Researcher: The target is a bacterial antidote protein of the HigA family, the antitoxin of a toxin-antitoxin addiction module.

Its sequence is: MKKLTPIHPGNILLEEFLVPLSINMRQLALAIHVPSGRISQIINGKRDITVNTAYRLGKYFRTGPEFWLNLQQQYNLRINFEDWNQIKSTVPFCDHLAA

The starting binder, an 83-residue minibinder, is: MSEEEKKLKEMLEEVENSNLSEELKKAIKDIIRIGFKGSALVAESEEEWRKERREAFKKFREVAIENEEDIRAFGGLIAQAFQ

Here is the predicted structure of the unmutated complex.
Amino acid sequence: MKKLTPIHPGNILLEEFLVPLSINMRQLALAIHVPSGRISQIINGKRDITVNTAYRLGKYFRTGPEFWLNLQQQYNLRINFEDWNQIKSTVPFCDHLAA
Amino acid sequence: MSEEEKKLKEMLEEVENSNLSEELKKAIKDIIRIGFKGSALVAESEEEWRKERREAFKKFREVAIENEEDIRAFGGLIAQAFQ
């Protein structure tokens, strides 16, 4: 058994909100006043949830925006972990912190 | 105990030590456990994990209706469990 892959917030939106509540992408897009193509891209993992979209989803689903924004942030950190390893080896500690 | 198990315990204690209702504490803790199971602990099968996740989020959506501000306070912790 291995650890599951990082979960894009669009997967949570689709599988834990839209499908169980019988809301399709067109219905959501109309309800929160965003283009349906944006919803499709988010659900397919091709577009980030922005602050504006997070407020709209947070209002509509009564989660608040923080849930959606933090899902996005954690996903971005996870998928960019290789960058962190490179950065750790090339960016030094600040000399000035011990002052 | 493993580093991952320590982290889970700390996250669950943060919820338990809050002023939230017991119903809301349970709903949030259940989501944290399921997220952690998928991201840090080995799940028995992806299908069973998704079924458990769906059940936990069903409860979460139900309690969110009257508890939005409380849920906003824990949105970061909940999301952290999934990574």

Where does it sit?

Modeller: Mainly its third and fourth helices cover a site that includes the target's N-terminal tail, acidic E15 and E16, hydrophobic I12, F17, L21, F67 and L71, and the loop from R62 to G64. All structures and outcomes here are computed, and none is confirmed by experiment.

Researcher: With that binder as the baseline, what about A to D at position 40 and R to Y at position 72?

Modeller: A40 has no lasting target contact, while R72 lies along the target's G64 to E66 and forms a salt bridge with E66. No real change is expected, so the baseline stays. Y72 shifts toward the target's R62 to G64, and new bonds elsewhere may offset the lost bridge.

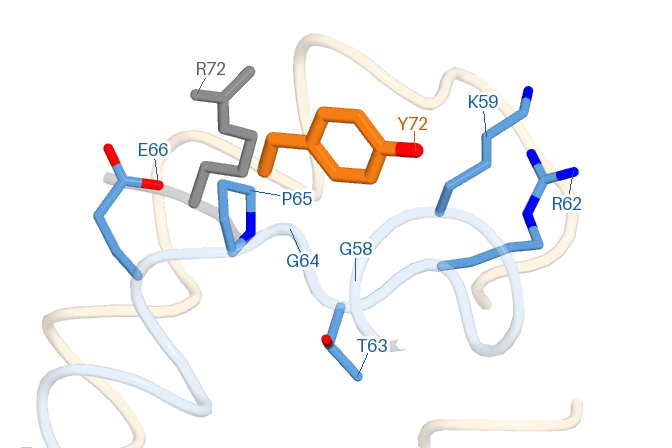
R to Y at position 72 near the target's R62 to E66, with the old side chain gray, the new one orange and target residues blue. Each close-up shows one of several predicted models, with close polar atoms joined by dashes; the text counts only contacts that most of the models share.

Researcher: And S to Q at position 45 with A to I at position 79?

Modeller: S45 is off the interface, and A79 nestles against the target's N70 and L71. The pair is expected to hurt badly. The mutant has no reliable placement, so crowding by the branched isoleucine is only a guess.

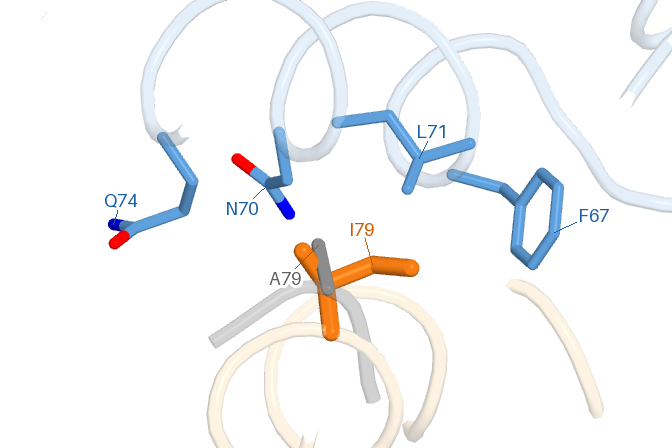
A to I at position 79, with the target's F67, N70, L71 and Q74.

Researcher: Take V to Y at position 42, F to H at position 60 and Q to V at position 83.

Modeller: Those residues meet the target's M1, T63 (faintly) and Q74, respectively. I expect this mutant to hurt. Y42 adds the target's K2, and V83 bonds through its backbone to R78, but H60 makes no lasting contact and the binder's F57 leaves the target's I12. No single cause stands out.

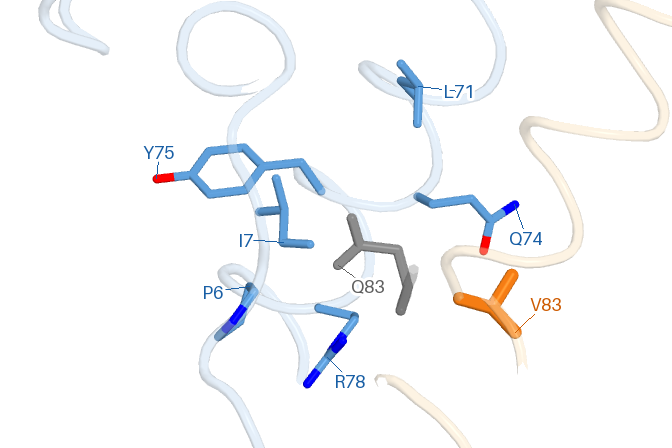
Q to V at position 83, with the target's L71, Q74 and R78.

Researcher: What about A to K at position 40 and A to G at position 79?

Modeller: A40 is out of contact, and A79 rests against the target's N70 and L71. These are expected to hurt. K40 finds no partner and G79 only grazes the surface, so losing the alanine methyl may loosen the fit here.

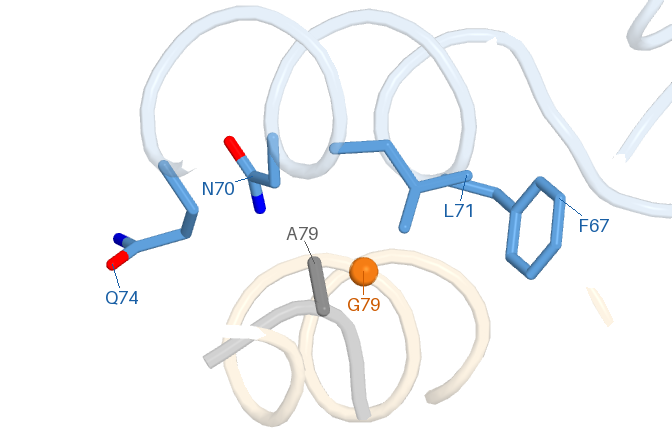
A to G at position 79, with the target's F67, N70 and L71.

Researcher: Suppose we make R to L at position 61 and I to M at position 78.

Modeller: R61 hydrogen-bonds to the backbone of the target's E16 and lies across F17, P20 and L21, while I78 contacts the target's F67. The prediction is that this hurts. M78 keeps its partner, but L61 retains only F17 and L21. Leucine's side chain cannot hydrogen-bond, which may explain the loss.

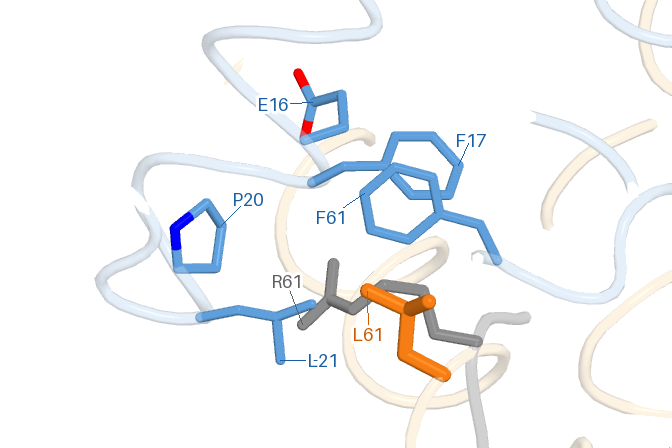
R to L at position 61, with the target's E16, F17, P20 and L21.

Researcher: How about L to A at position 41 and V to T at position 42?

Modeller: In this binder loop, L41 has no lasting contact and V42 touches the target's M1. The pair is expected to help and becomes the baseline. A41 settles against the target's L4 with a backbone-to-backbone hydrogen bond, while T42 brushes K2 and L4. The smaller residue may let the backbones approach.

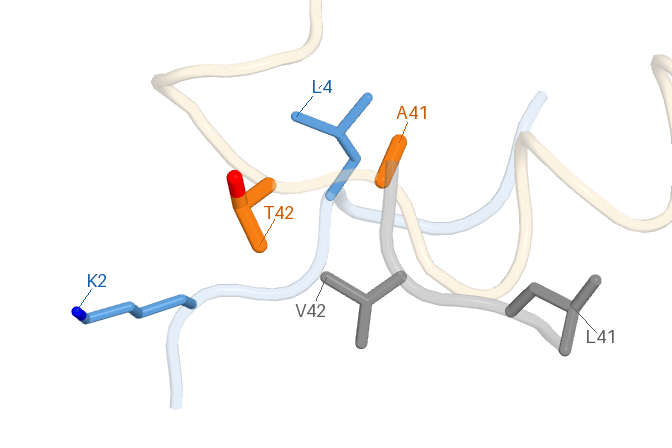
L to A at position 41 and V to T at position 42 near the target's K2 and L4, with the old binder overlaid on the new pose.

Researcher: Then A to R at position 41 with R to A at position 61?

Modeller: A41 holds the target's L4, and R61 spans its E16, F17, P20 and L21. This is expected to hurt considerably. R41 reaches the target's L4, T5 and I7 but loses the backbone pairing, and A61 is out of contact. Either loss could matter.

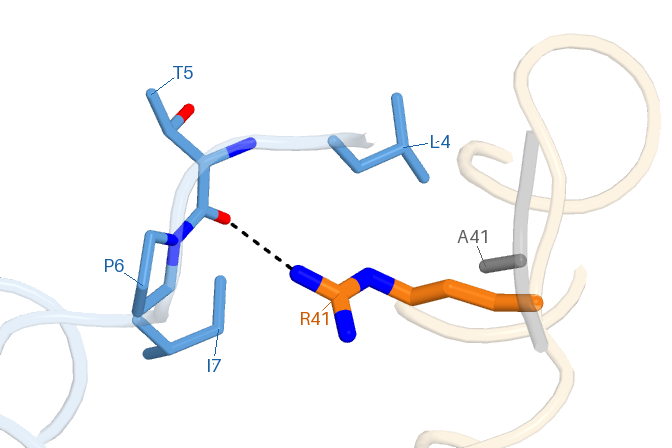
A to R at position 41, with the target's L4 to I7.

Researcher: What comes of G to T at position 75 and A to G at position 79?

Modeller: G75 skims the target's F67 and N70, and A79 contacts N70 and L71. Together they are expected to help, giving a new baseline. T75 hydrogen-bonds to the backbone of the target's T63, and the binder's G76 and Q80 engage the target's N70. G79 was in a losing mutant earlier, so its value probably depends on its company.

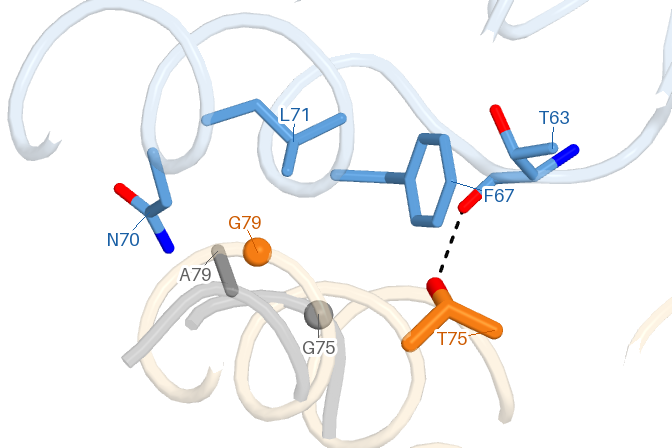
G to T at position 75 and A to G at position 79, with the target's T63, F67, N70 and L71.

Researcher: Consider R to K at position 50, R to Y at position 61 and E to D at position 66.

Modeller: R50 forms a salt bridge with the target's E15, R61 covers the patch from E16 to L21, and the binder's E66 grazes the target's R62. I expect these to hurt a great deal. Y61 keeps the hydrogen bond but loses P20, D66 still grazes R62, and both K50 and the binder's R54 lack bridges to E15. Weaker charge pairing may contribute.

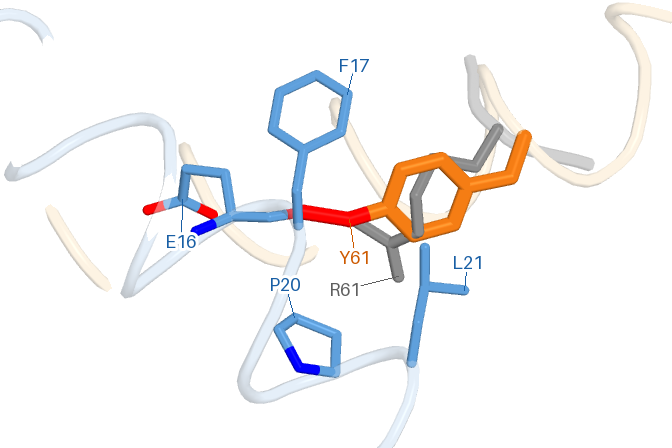
R to Y at position 61, with the target's E16, F17, P20 and L21.

Researcher: And R to K at position 50 with E to K at position 62?

Modeller: R50 pairs with the target's E15, and E62 has no lasting contact. The expected effect is negligible, and the baseline stands. K62 stays unengaged while K50 keeps the bridge, suggesting that lysine can serve here and that the previous loss owes more to the other mutations.

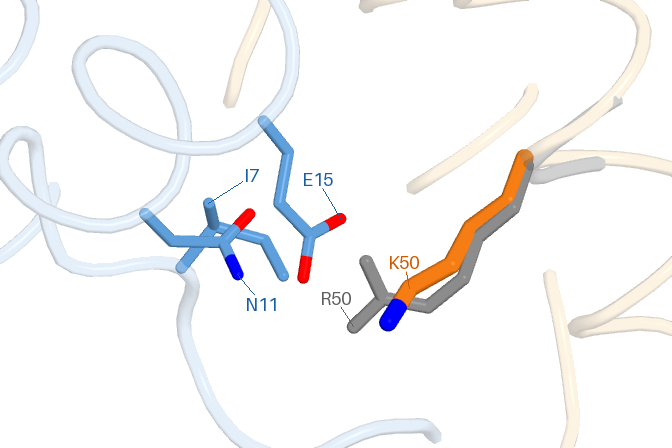
R to K at position 50, with the target's I7, N11 and E15.

Researcher: What about I to L at position 71 and T to N at position 75?

Modeller: I71 lightly touches the target's R62, and T75 bonds to its T63 backbone. That combination is expected to hurt. L71 of the binder is out of contact, but N75 keeps the bond and rests against T63, so the contacts explain little.

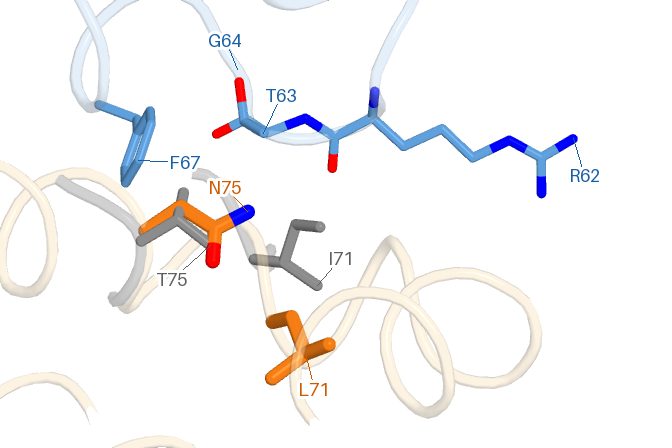
I to L at position 71 and T to N at position 75, with the target's R62, T63, G64 and F67.

Researcher: Take E to A at position 4, A to E at position 43 and Q to K at position 80.

Modeller: E4 is off the interface, A43 skims the target's K2 and L4, and Q80 contacts its N70. The set is expected to help and is carried forward. A4 stays unengaged, K80 keeps N70, and E43 pairs backbones with K2. The binder's R50 and E66 also gain hydrogen bonds to the target's N11 and R62. A firmer hold on the tail is one plausible reason.

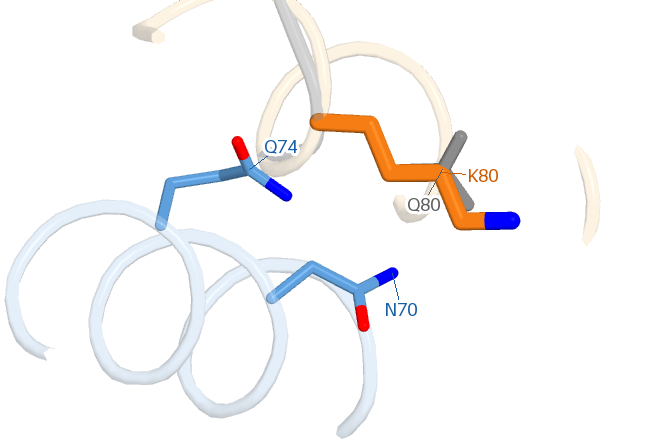
Q to K at position 80, with the target's N70 and Q74.

Researcher: How do R to H at position 50, F to K at position 57 and A to D at position 64 fare?

Modeller: R50 bonds to the target's N11 and E15, F57 sits among I12, E16, F17 and F67, and A64 grazes R62. They are expected to hurt severely, and the mutant's position on the target becomes uncertain. Putting a charge in a largely hydrophobic pocket is a likely cause, though not an isolated one.

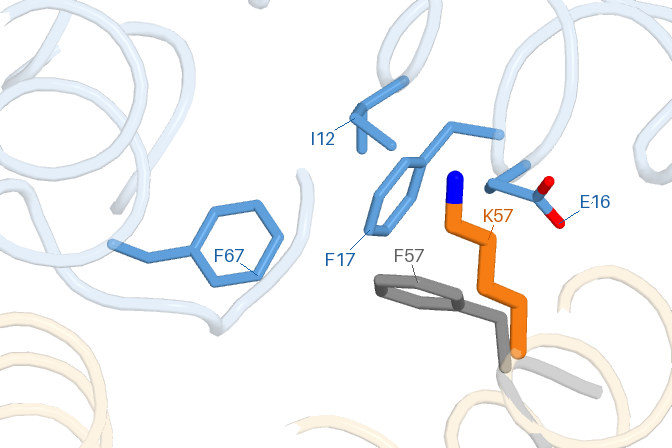
F to K at position 57 near the target's I12, E16, F17 and F67, with the mutant overlaid on the earlier pose.

Researcher: What of R to P at position 54, F to L at position 60 and E to D at position 66?

Modeller: R54 brushes the target's E15 and E16, F60 brushes T63, and the binder's E66 bonds through its backbone to the target's R62. Expect these to hurt greatly. P54 and L60 only graze the target's E16 and F67, and D66 lets go. Proline may distort the third helix, although D66 also appeared in an earlier large loss.

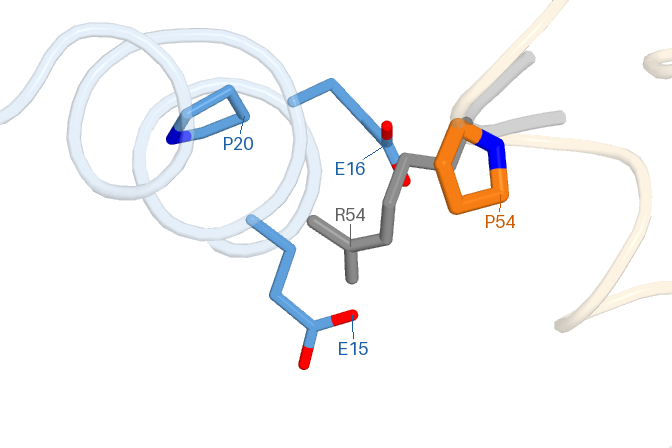
R to P at position 54, with the target's E15, E16 and P20.

Researcher: And E to T at position 44 with R to A at position 61?

Modeller: E44 touches the target's M1, and R61 bonds to the E16 backbone while covering F17, P20 and L21. The pair is expected to hurt substantially. A61 again reaches nothing, T44 skims the target's L4, and the binder's A41 and T42 release the tail. Losing R61 is a recurring suspect, though the looser tail could count too.

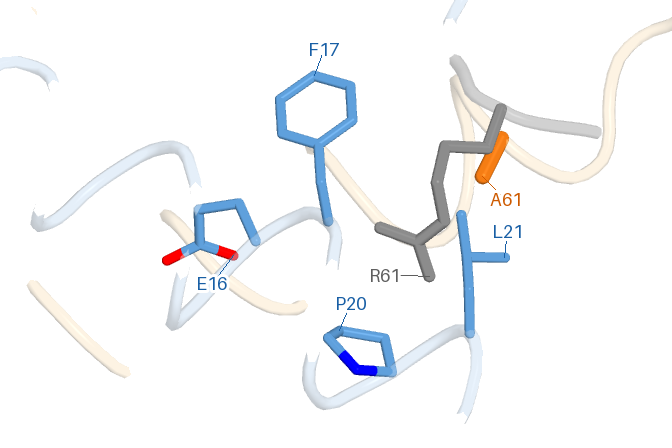
R to A at position 61, with the target's E16, F17, P20 and L21.

Researcher: Suppose we try E to Y at position 43 and I to L at position 78.

Modeller: E43 pairs backbones with the target's K2, and I78 contacts its F67. This is expected to hurt. L78 keeps F67, and Y43 touches M1 and L4 and bonds to K2's backbone, but the binder's A41 and T42 lose their hold. The bulky ring may displace the tail.

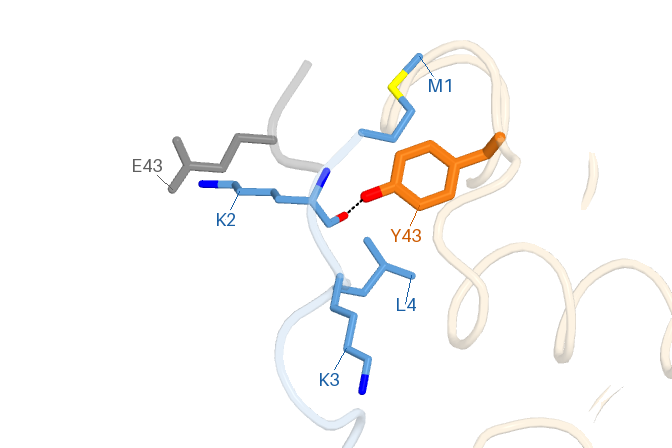
E to Y at position 43 near the target's M1 to L4, with the old binder overlaid on the new pose.

Researcher: What about R to K at position 53 and R to A at position 72?

Modeller: R53 bridges the target's E15 and E16, bonds to N11 and touches I12, while R72 contacts its P65 and bridges E66. I expect the pair to hurt. K53 keeps only the salt bridges, and A72 merely skims the surface. Lysine's single amino group probably cannot reach as many partners as arginine's broad tip.

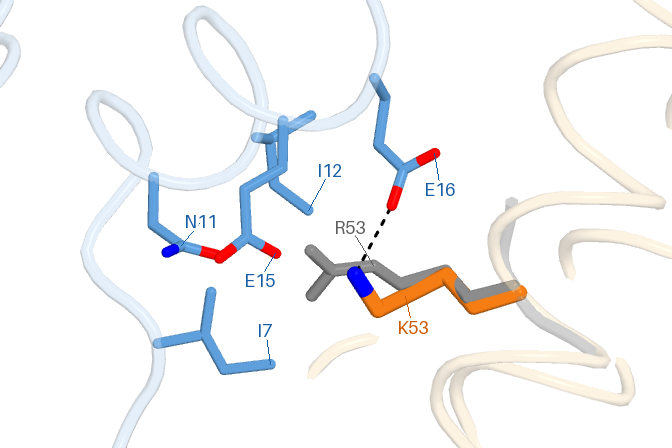
R to K at position 53, with the target's N11, I12, E15 and E16.

Researcher: Which design comes out best overall?

Modeller: The current baseline, which carries A4, A41, T42, E43, T75, G79 and K80. It is predicted to be far better than the start, with a confidently modelled interface.

Its sequence is: MSEAEKKLKEMLEEVENSNLSEELKKAIKDIIRIGFKGSAATEESEEEWRKERREAFKKFREVAIENEEDIRAFTGLIGKAFQ

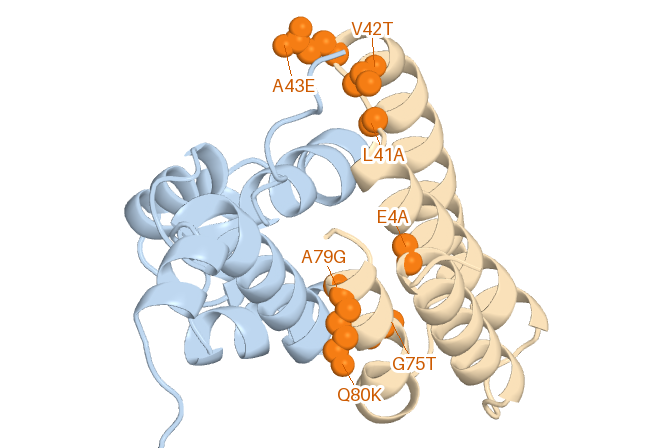
The final complex, with the target pale blue, the binder pale orange and side chains that differ from the start as orange spheres.

Researcher: So what does this target want from a binder?

Modeller: The mutations come in groups, so single-position advice is inference. The predictions favor a third helix with aromatic W49 against the target's L4 and I7, and aromatic F57 among its I12, F17 and F67. They favor a positive charge at position 50 and arginine at position 53 for the target's acidic E15 and E16, and arginine at position 61, where every mutant with a replacement does worse.

At the edges, they favor the binder's small A41 and its E43 pairing backbones with the target's tail, T75 bonding to the target's T63 alongside G79, and hydrophobic I78 against the target's F67. They disfavor mutants with bulky residues at positions 41 to 43 or 79, a charge at position 57, aspartate at position 66, or proline within the third helix.